A binder for this site on the CdiI immunity protein domain-containing protein from Streptosporangiales faces a mixed surface. Exposed aromatic rings lie among arginines and small polar groups, so it has to cover hydrophobic patches without stranding the charges beside them.

Target sequence: MYGYKRGNFGITSLANTYFISSWFSHYETGLDLVRERARVQNAGTSQIDLFDAELLDASPLTAEQLGALWWSACDGWYLPSAEGHDGRGWMRAIAEIMRPPVEEAGLDVVVPEGVIDRRPDVAERVTSAVRRFSITRNFHVDPVSEEYLRRALLDLVECGLPELAFRFLLVCAVSHFMPVDQAFIDEMGETAGLFGYEPIFVNRLTFLLPADDTGPANRA

The starting design, a helical minibinder of 66 residues: MTKEELEELLKEAKEYFKELEEIIHSPEFIELSQDPDNYEEVQEIVFERQFLRYLLHENGFDIDED

Computed backbone of the complex, before any changes:
């Protein structure tokens, strides 16, 4: 299913790659962007978006938690409520748009049972990482509650979606300039391995490392 | 390097950041991203955009035009 061991994919990629500062120069609405993605991308890619959106919609997360995850994942560039969608309605809209091209390609439109992952060691590893999540940069307009984000990520782990929680953790860390050190990045690479991902999957975190200047050495 | 020279380099970095955002929305990038053999190259483009955003922010340069 997830042949993108090195890449960014699914709903976190939709948010963090395509809903950024330049999206509104290409599209009038957020749904127009999603429709264009569905039109041009591989049906297999659309299947991942569909499954992610359906899993989030079906999850115990509140509409507000889903909205906060999206707002953080898109780096504060698109808030669905500005166009009349709460977080759950937004997930449903994405799923509705992604389903036809998946079905037309003859691919499964039903989330497979094996997606739910309740392995205790995986849950523990992702939970440990989420507990260290912190916001250094917050959005000037409609800042996100760090506690809401952390709780939403933990709720994803607890409802059997640690892989989704992990993907959201990575994009939220980037959006909020979470301070990290190399040990954290190495740990995230090992955690990515539990999902079958290669270490390059977490390389986006490397630019969150402290600036390598004379500052730390001069302070010691 | 002078303060003026640094500011010019950061202005050039901001322009390059905007170019990468345009590339990401282009049909050529979409086609590139469909092939698993290209995933490292696709990741490099996305990571470079994210690195420039971080670099500009760390130097107090506004990349989020109002």
């Amino acid at each position: 299913m997830y042949g993108y061991k090195r890449g960014n994919f699914g709903i976190t990629s939709l948010a963090n790659t395509y809903f950024i500062s330049s999206w509104f120069s290409h599209y009038e609405t957020g749904l127009d962007l999603v429709r264009e993605r569905a039109r041009v991308q591989n049906a297999g890619t659309s299947q991942i978006d569909l499954f992610d959106a359906e899993l989030l919609d079906a999850s115990p997360l509140t509409a507000e938690q889903l909205g906060a995850l999206w707002w953080s994942a898109c780096d504060g560039w698109y808030l669905p409520s500005a166009e009349g969608h709460d977080g759950r309605g937004w997930m449903r809209a994405i799923a509705e748009i992604m389903r036809p091209p998946v079905e037309e390609a003859g691919l499964d439109v039903v989330v497979p049972e094996g997606v739910i992952d309740r392995r205790p060691d995986v849950a523990e590893r992702v939970t440990s990482a989420v507990r260290r999540f912190s916001i250094t940069r917050n959005f000037h307009v409609d800042p996100v509650s760090e506690e809401y984000l952390r709780r939403a990520l933990l709720d994803l782990v607890e409802c059997g979606l640690p892989e989704l929680a992990f993907r959201f953790l990575l994009v939220c860390a980037v959006s909020h300039f979470m301070p990290v050190d190399q040990a954290f990045i190495d740990e995230m690479g090992e955690t990515a391995g539990l999902f079958g991902y290669e270490p390059i999957f977490v390389n986006r975190l490397t630019f969150l490392l402290p600036a390598d200047d004379t500052g730390p050495a001069n302070r010691a | 390097m002078t303060k003026e020279e640094l500011e010019e380099l950061l202005k050039e970095a901001k322009e390059y950041f905007k170019e990468l955002e345009e590339i990401i929305h282009s049909p050529e990038f979409i086609e590139l991203s469909q092939d698993p053999d290209n995933y490292e190259e696709v990741q490099e483009i996305v990571f470079e955009r994210q690195f420039l955003r971080y670099l500009l922010h760390e130097n107090g340069f506004d990349i989020d035009e109002d």

All structures and effects described here came from computational predictions of the interface, and none was measured.

## Mutant 1: Q34L

Binder Gln34, in helix 2, lay against target Gln41 and hydrogen-bonded with Asn42. The predicted effect of Q34L was weaker binding, and the starting design remained the template. The mutant could not be placed reliably, so the loss of a polar side-chain contact was only a possible explanation.

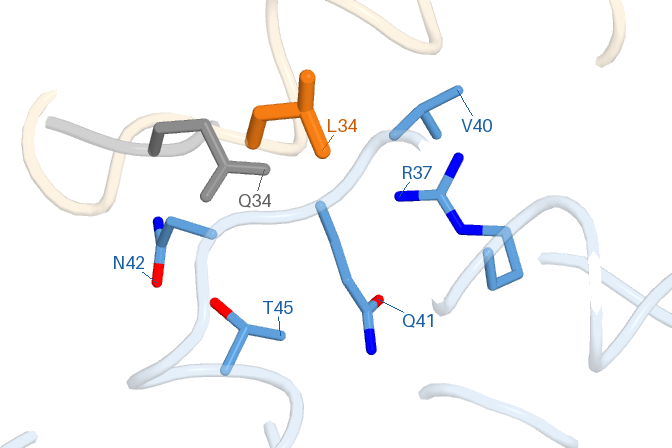
Q34L near target Gln41 and Asn42, with the old side chain gray, the new one orange and target residues blue. Here and below, any dashes link polar atoms that lie close in one sampled model; the text follows the consensus of the predictions, so the two can differ.

## Mutant 2: H57W

Binder His57, in helix 3, touched target Arg137 and Phe177. H57W was predicted to be a stronger binder and became the template. Tryptophan kept both contacts and added Thr136, suggesting that its larger ring covered the patch better, although binder Gln50 lost a hydrogen bond to target Asn16.

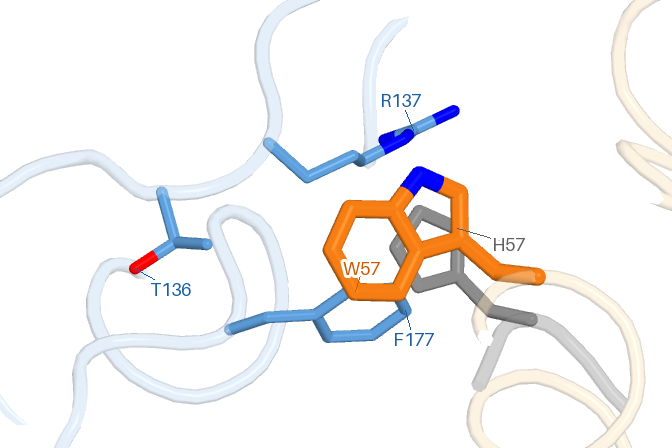
H57W beside target Thr136, Arg137 and Phe177.

## Mutant 3: F47A/Y54I

In helix 3, binder Phe47 rested on target Asn203 and Arg204, and binder Tyr54 on Phe177 and Phe207. The computed verdict on F47A/Y54I was strongly unfavorable, and it was dropped. No dependable binding geometry emerged. Removing two rings probably cost hydrophobic packing, but their shares could not be separated.

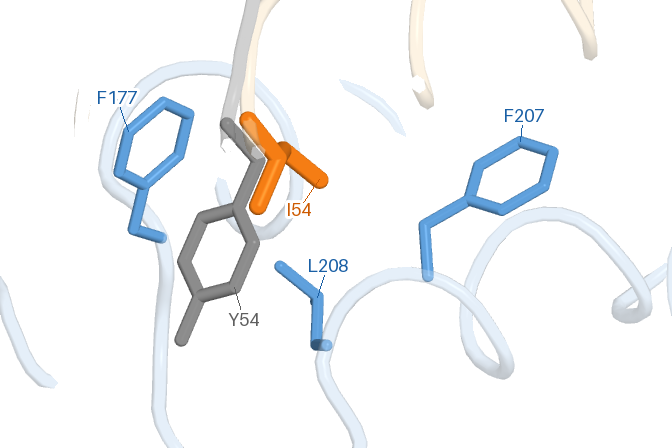
Y54I beside target Phe177, Phe207 and Leu208.

## Mutant 4: Q50D

Binder Gln50, in helix 3, contacted target Val174 and Phe207. With Q50D, predicted binding strength grew greatly, making it the template. Aspartate stayed against Phe207 and formed a salt bridge with target Arg204, the likeliest source of the gain. Binder Glu21 and His25 also gained hydrogen bonds.

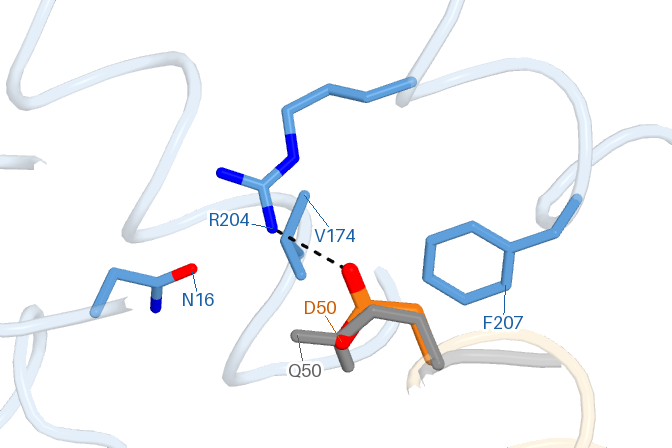
Q50D among target Val174, Arg204 and Phe207.

## Mutant 5: F17L/E21D

In helix 1, binder Phe17 grazed target Ser21, while binder Glu21 touched Ile20 and hydrogen-bonded with Ser21 and Ser22. F17L/E21D was predicted to leave binding neither stronger nor weaker, and was not kept. Leu17 had no lasting contact, and the shorter Asp21 reached only Ser21. New hydrogen bonds from binder Arg49 to the target backbone may have compensated.

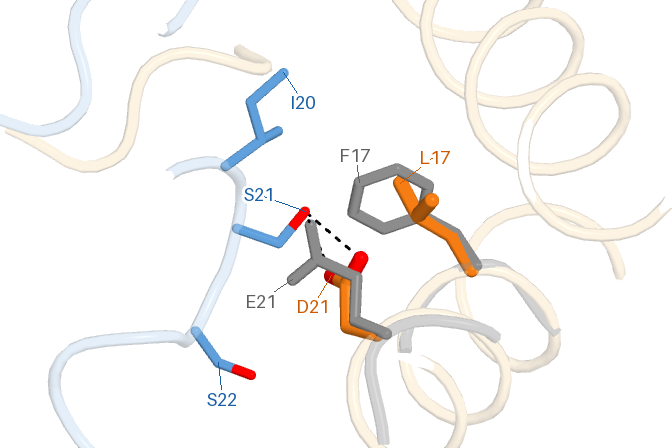
F17L/E21D near target Ile20, Ser21 and Ser22.

## Mutant 6: F29S

Binder Phe29, in helix 2, leaned on target Tyr18. F29S was modelled as a weaker binder than the template and was set aside. Serine made no stable contact. Binder Ile24 and His25 now touched Tyr18, but apparently could not replace the lost ring.

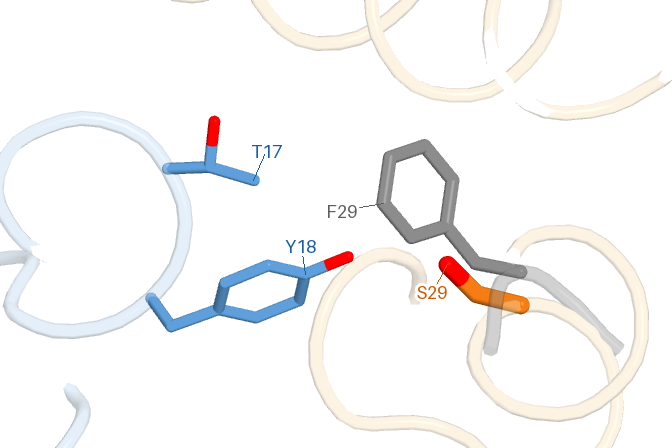
F29S near target Thr17 and Tyr18.

## Mutant 7: Y54I/E65N

Binder Tyr54 covered target Phe177 and Phe207, and Glu65, in the binder's terminal loop, hydrogen-bonded to target His140. For Y54I/E65N, the predicted verdict was strongly unfavorable, and the template stood. Ile54 still touched both phenylalanines, whereas Asn65 lost His140. Both mutants carrying Y54I fared badly, hinting that a branched chain replaced the ring poorly, though that mutation was never tested alone.

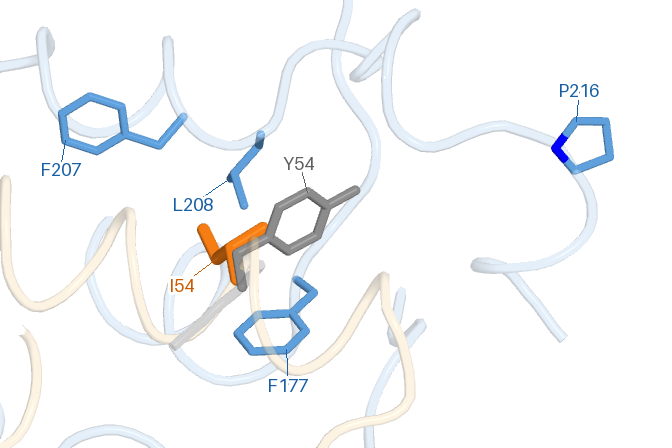
Y54I with target Phe177, Phe207 and Leu208.

## Mutant 8: Y39I/E40D

Early in helix 3, binder Tyr39 touched target Arg6 and Gly7, and binder Glu40 formed a salt bridge with Arg6. Computed binding strength grew with Y39I/E40D, and both mutations entered the template. Ile39 settled against target Tyr4 and Gly7, while Asp40 kept the salt bridge. The smaller pair may have fitted this target loop better, but neither could be credited alone.

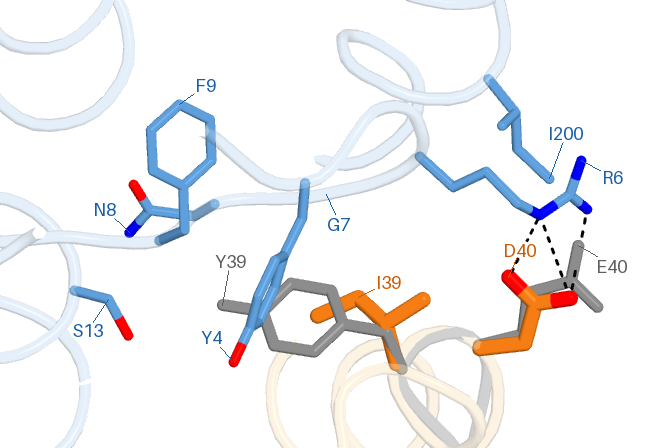
Y39I/E40D beside target Tyr4, Arg6 and Gly7.

## Mutant 9: P27D/F51Y

Binder Pro27, in helix 2, had no consistent target contact, and Phe51, in helix 3, met target Phe207. P27D/F51Y was expected to leave binding much as it was, and was not adopted. Asp27 found no partner and Tyr51 kept the ring contact, so the interface apparently changed little, although binder Glu65 gained a hydrogen bond to target His140.

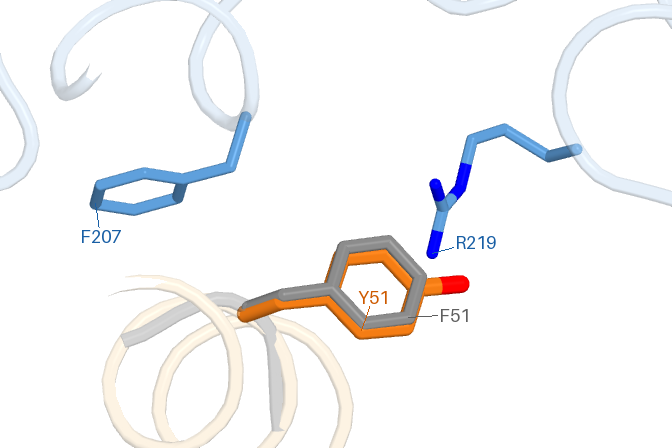
F51Y near target Phe207 and Arg219.

## Mutant 10: W57F

Binder Trp57 spanned target Thr136, Arg137 and Phe177. W57F was a far weaker binder in the prediction, so tryptophan stayed. Like the original histidine, phenylalanine reached only Arg137 and Phe177. This suggested that the patch needed the breadth of the fused rings.

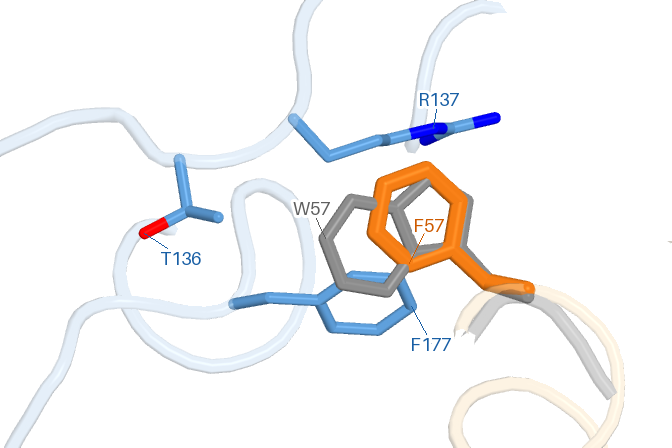
W57F beside target Thr136, Arg137 and Phe177.

## Mutant 11: H25M/Q34D

Binder His25, in helix 1, sat among target Ile20, Ser22, Trp23 and His26, while binder Gln34 met Gln41 and Asn42. The modelled verdict on H25M/Q34D was neutral, leaving the template unchanged. Met25 traded target Ser22 for Tyr27, and Asp34 added hydrogen bonds to Asn42 and Thr45. Methionine plausibly filled the space about as well as histidine.

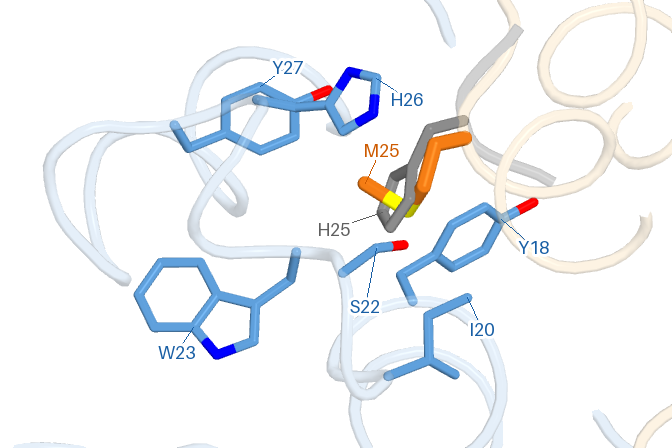
H25M among target Ile20, Trp23, His26 and Tyr27.

## Mutant 12: P27D/Q34D

Binder Pro27 lay clear of the target, while Gln34 touched target Gln41 and bonded through its backbone to Asn42. With P27D/Q34D, predicted binding strength persisted, and neither mutation was kept. Asp27 remained unengaged, and Asp34 again added bonds to Asn42 and Thr45. These may only have repaid the cost of taking water from a carboxylate.

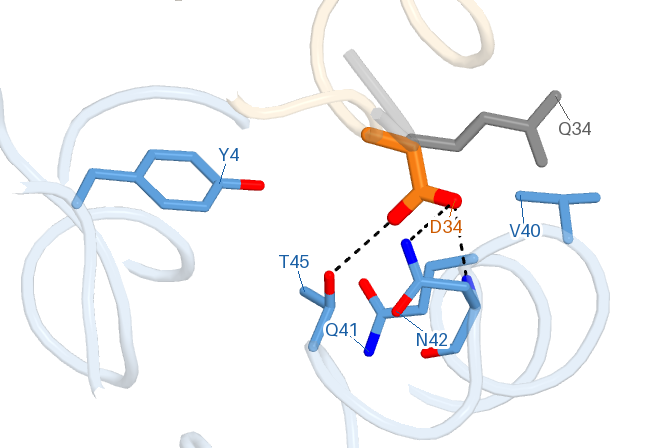
Q34D beside target Gln41, Asn42 and Thr45.

## Mutant 13: P27D

Binder Pro27, which lacked a target partner, was now mutated alone. The computed effect of P27D on binding was negligible, and proline stayed. Aspartate also made no lasting contact, consistent with a position outside the interface.

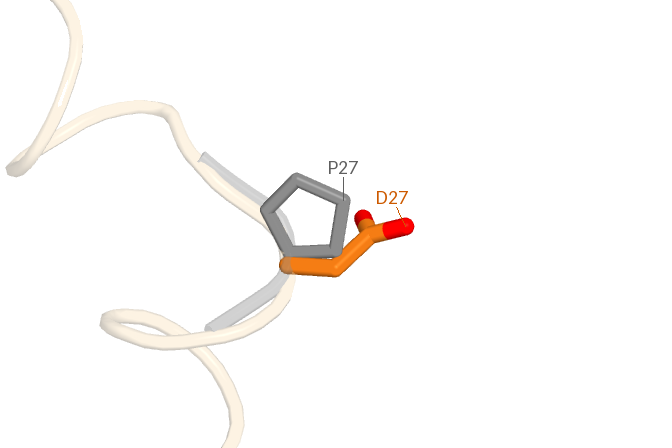
P27D, with no target residue close enough to be drawn.

## Mutant 14: F51Y

Binder Phe51, resting on target Phe207, was also mutated alone. F51Y was predicted to be an equally effective binder, and the template held. Tyrosine preserved the contact, and its hydroxyl seemed to add nothing.

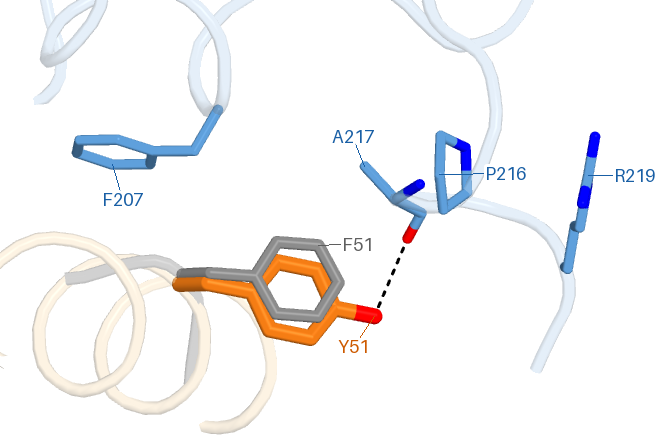
F51Y near target Phe207, Pro216 and Arg219.

## Mutant 15: R53N

Binder Arg53, in helix 3, paired with target Asp75, bonded to the Val174 backbone and touched Phe177, but lay near the like-charged Arg137. The computed verdict on R53N was neutral, and arginine stayed. Asparagine only brushed Asp75 and Phe177. Relief from repulsion may have balanced the lost attractions.

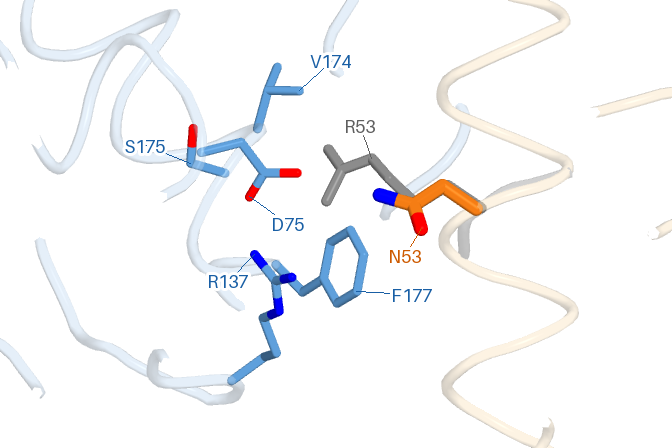
R53N among target Asp75, Arg137, Val174 and Phe177.

## Mutant 16: E58Q

Binder Glu58, in helix 3, made no sustained contact with the target. Modelled binding strength held steady with E58Q, which was not carried forward. Glutamine was equally uninvolved, so this charge probably mattered little.

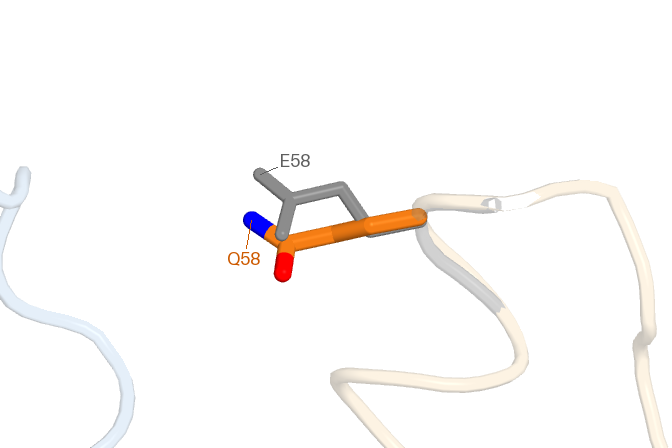
E58Q, with no target residue near enough to show.

## Mutant 17: V46Y/D64S

Binder Val46, in helix 3, skimmed target Thr17 and Arg204, while Asp64, in the binder's terminal loop, lightly touched target Trp77, Arg137 and His140. The predicted effect of V46Y/D64S was weaker binding, and it was dropped. Tyr46 lay against Thr17, and Ser64 contacted Trp77 and hydrogen-bonded to Arg137. Elsewhere, binder Glu21 lost its bonds to target Ser22, and binder Phe29 left Tyr18. Added bulk may have shifted the helices, or the lost charge may have mattered.

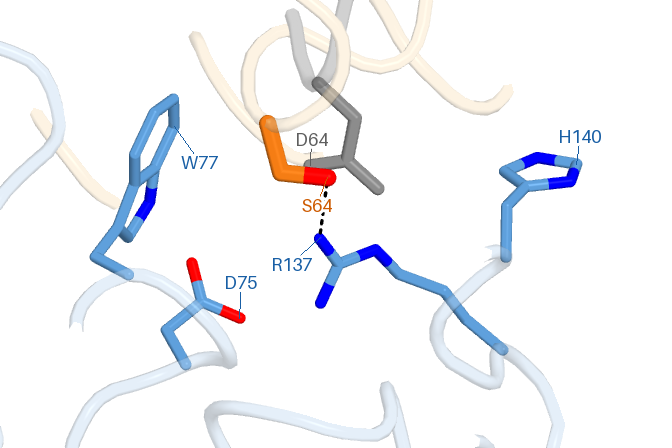
D64S near target Trp77, Arg137 and His140.

## The resulting design

The best design was mutant 8, carrying Y39I/E40D/Q50D/H57W. It had a confidently modelled interface and was predicted to bind far better than the start.

Its sequence: MTKEELEELLKEAKEYFKELEEIIHSPEFIELSQDPDNIDEVQEIVFERDFLRYLLWENGFDIDED

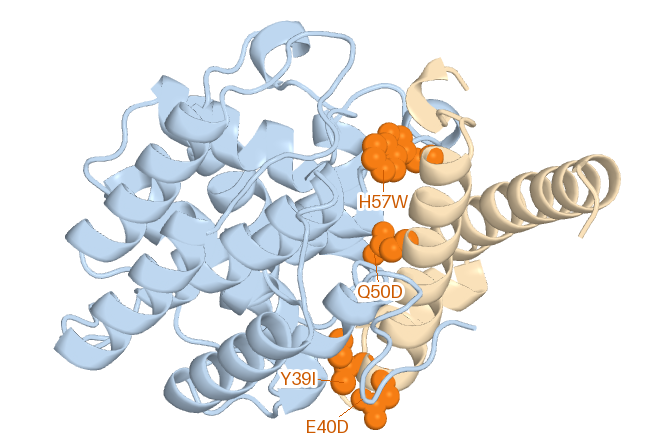
The whole final complex, with the target pale blue, the binder pale orange and the mutated side chains as orange spheres.

The predictions most clearly favored two residues on binder helix 3: a broad tryptophan at 57, across target Thr136, Arg137 and Phe177, and an aspartate at 50, facing target Arg204. They also favored binder Phe29 against target Tyr18 and, as a pair, binder Ile39 and Asp40 beside target Tyr4 and Arg6. Aromatic rings at binder positions 47, 51 and 54 surrounded target Phe207, with phenylalanine or tyrosine serving at 51, though the evidence for 47 and 54 came only from double mutants. Position 34 accepted polar glutamine or aspartate, while 27, 53 and 58 tolerated the mutations tried.

The predictions argued against a smaller ring at 57, serine at 29, leucine at 34, both combinations containing Y54I, and V46Y/D64S. Overall they favored broad aromatic coverage and well-placed acids opposite the target's arginines, while extra hydrogen bonds did not reliably bring a gain.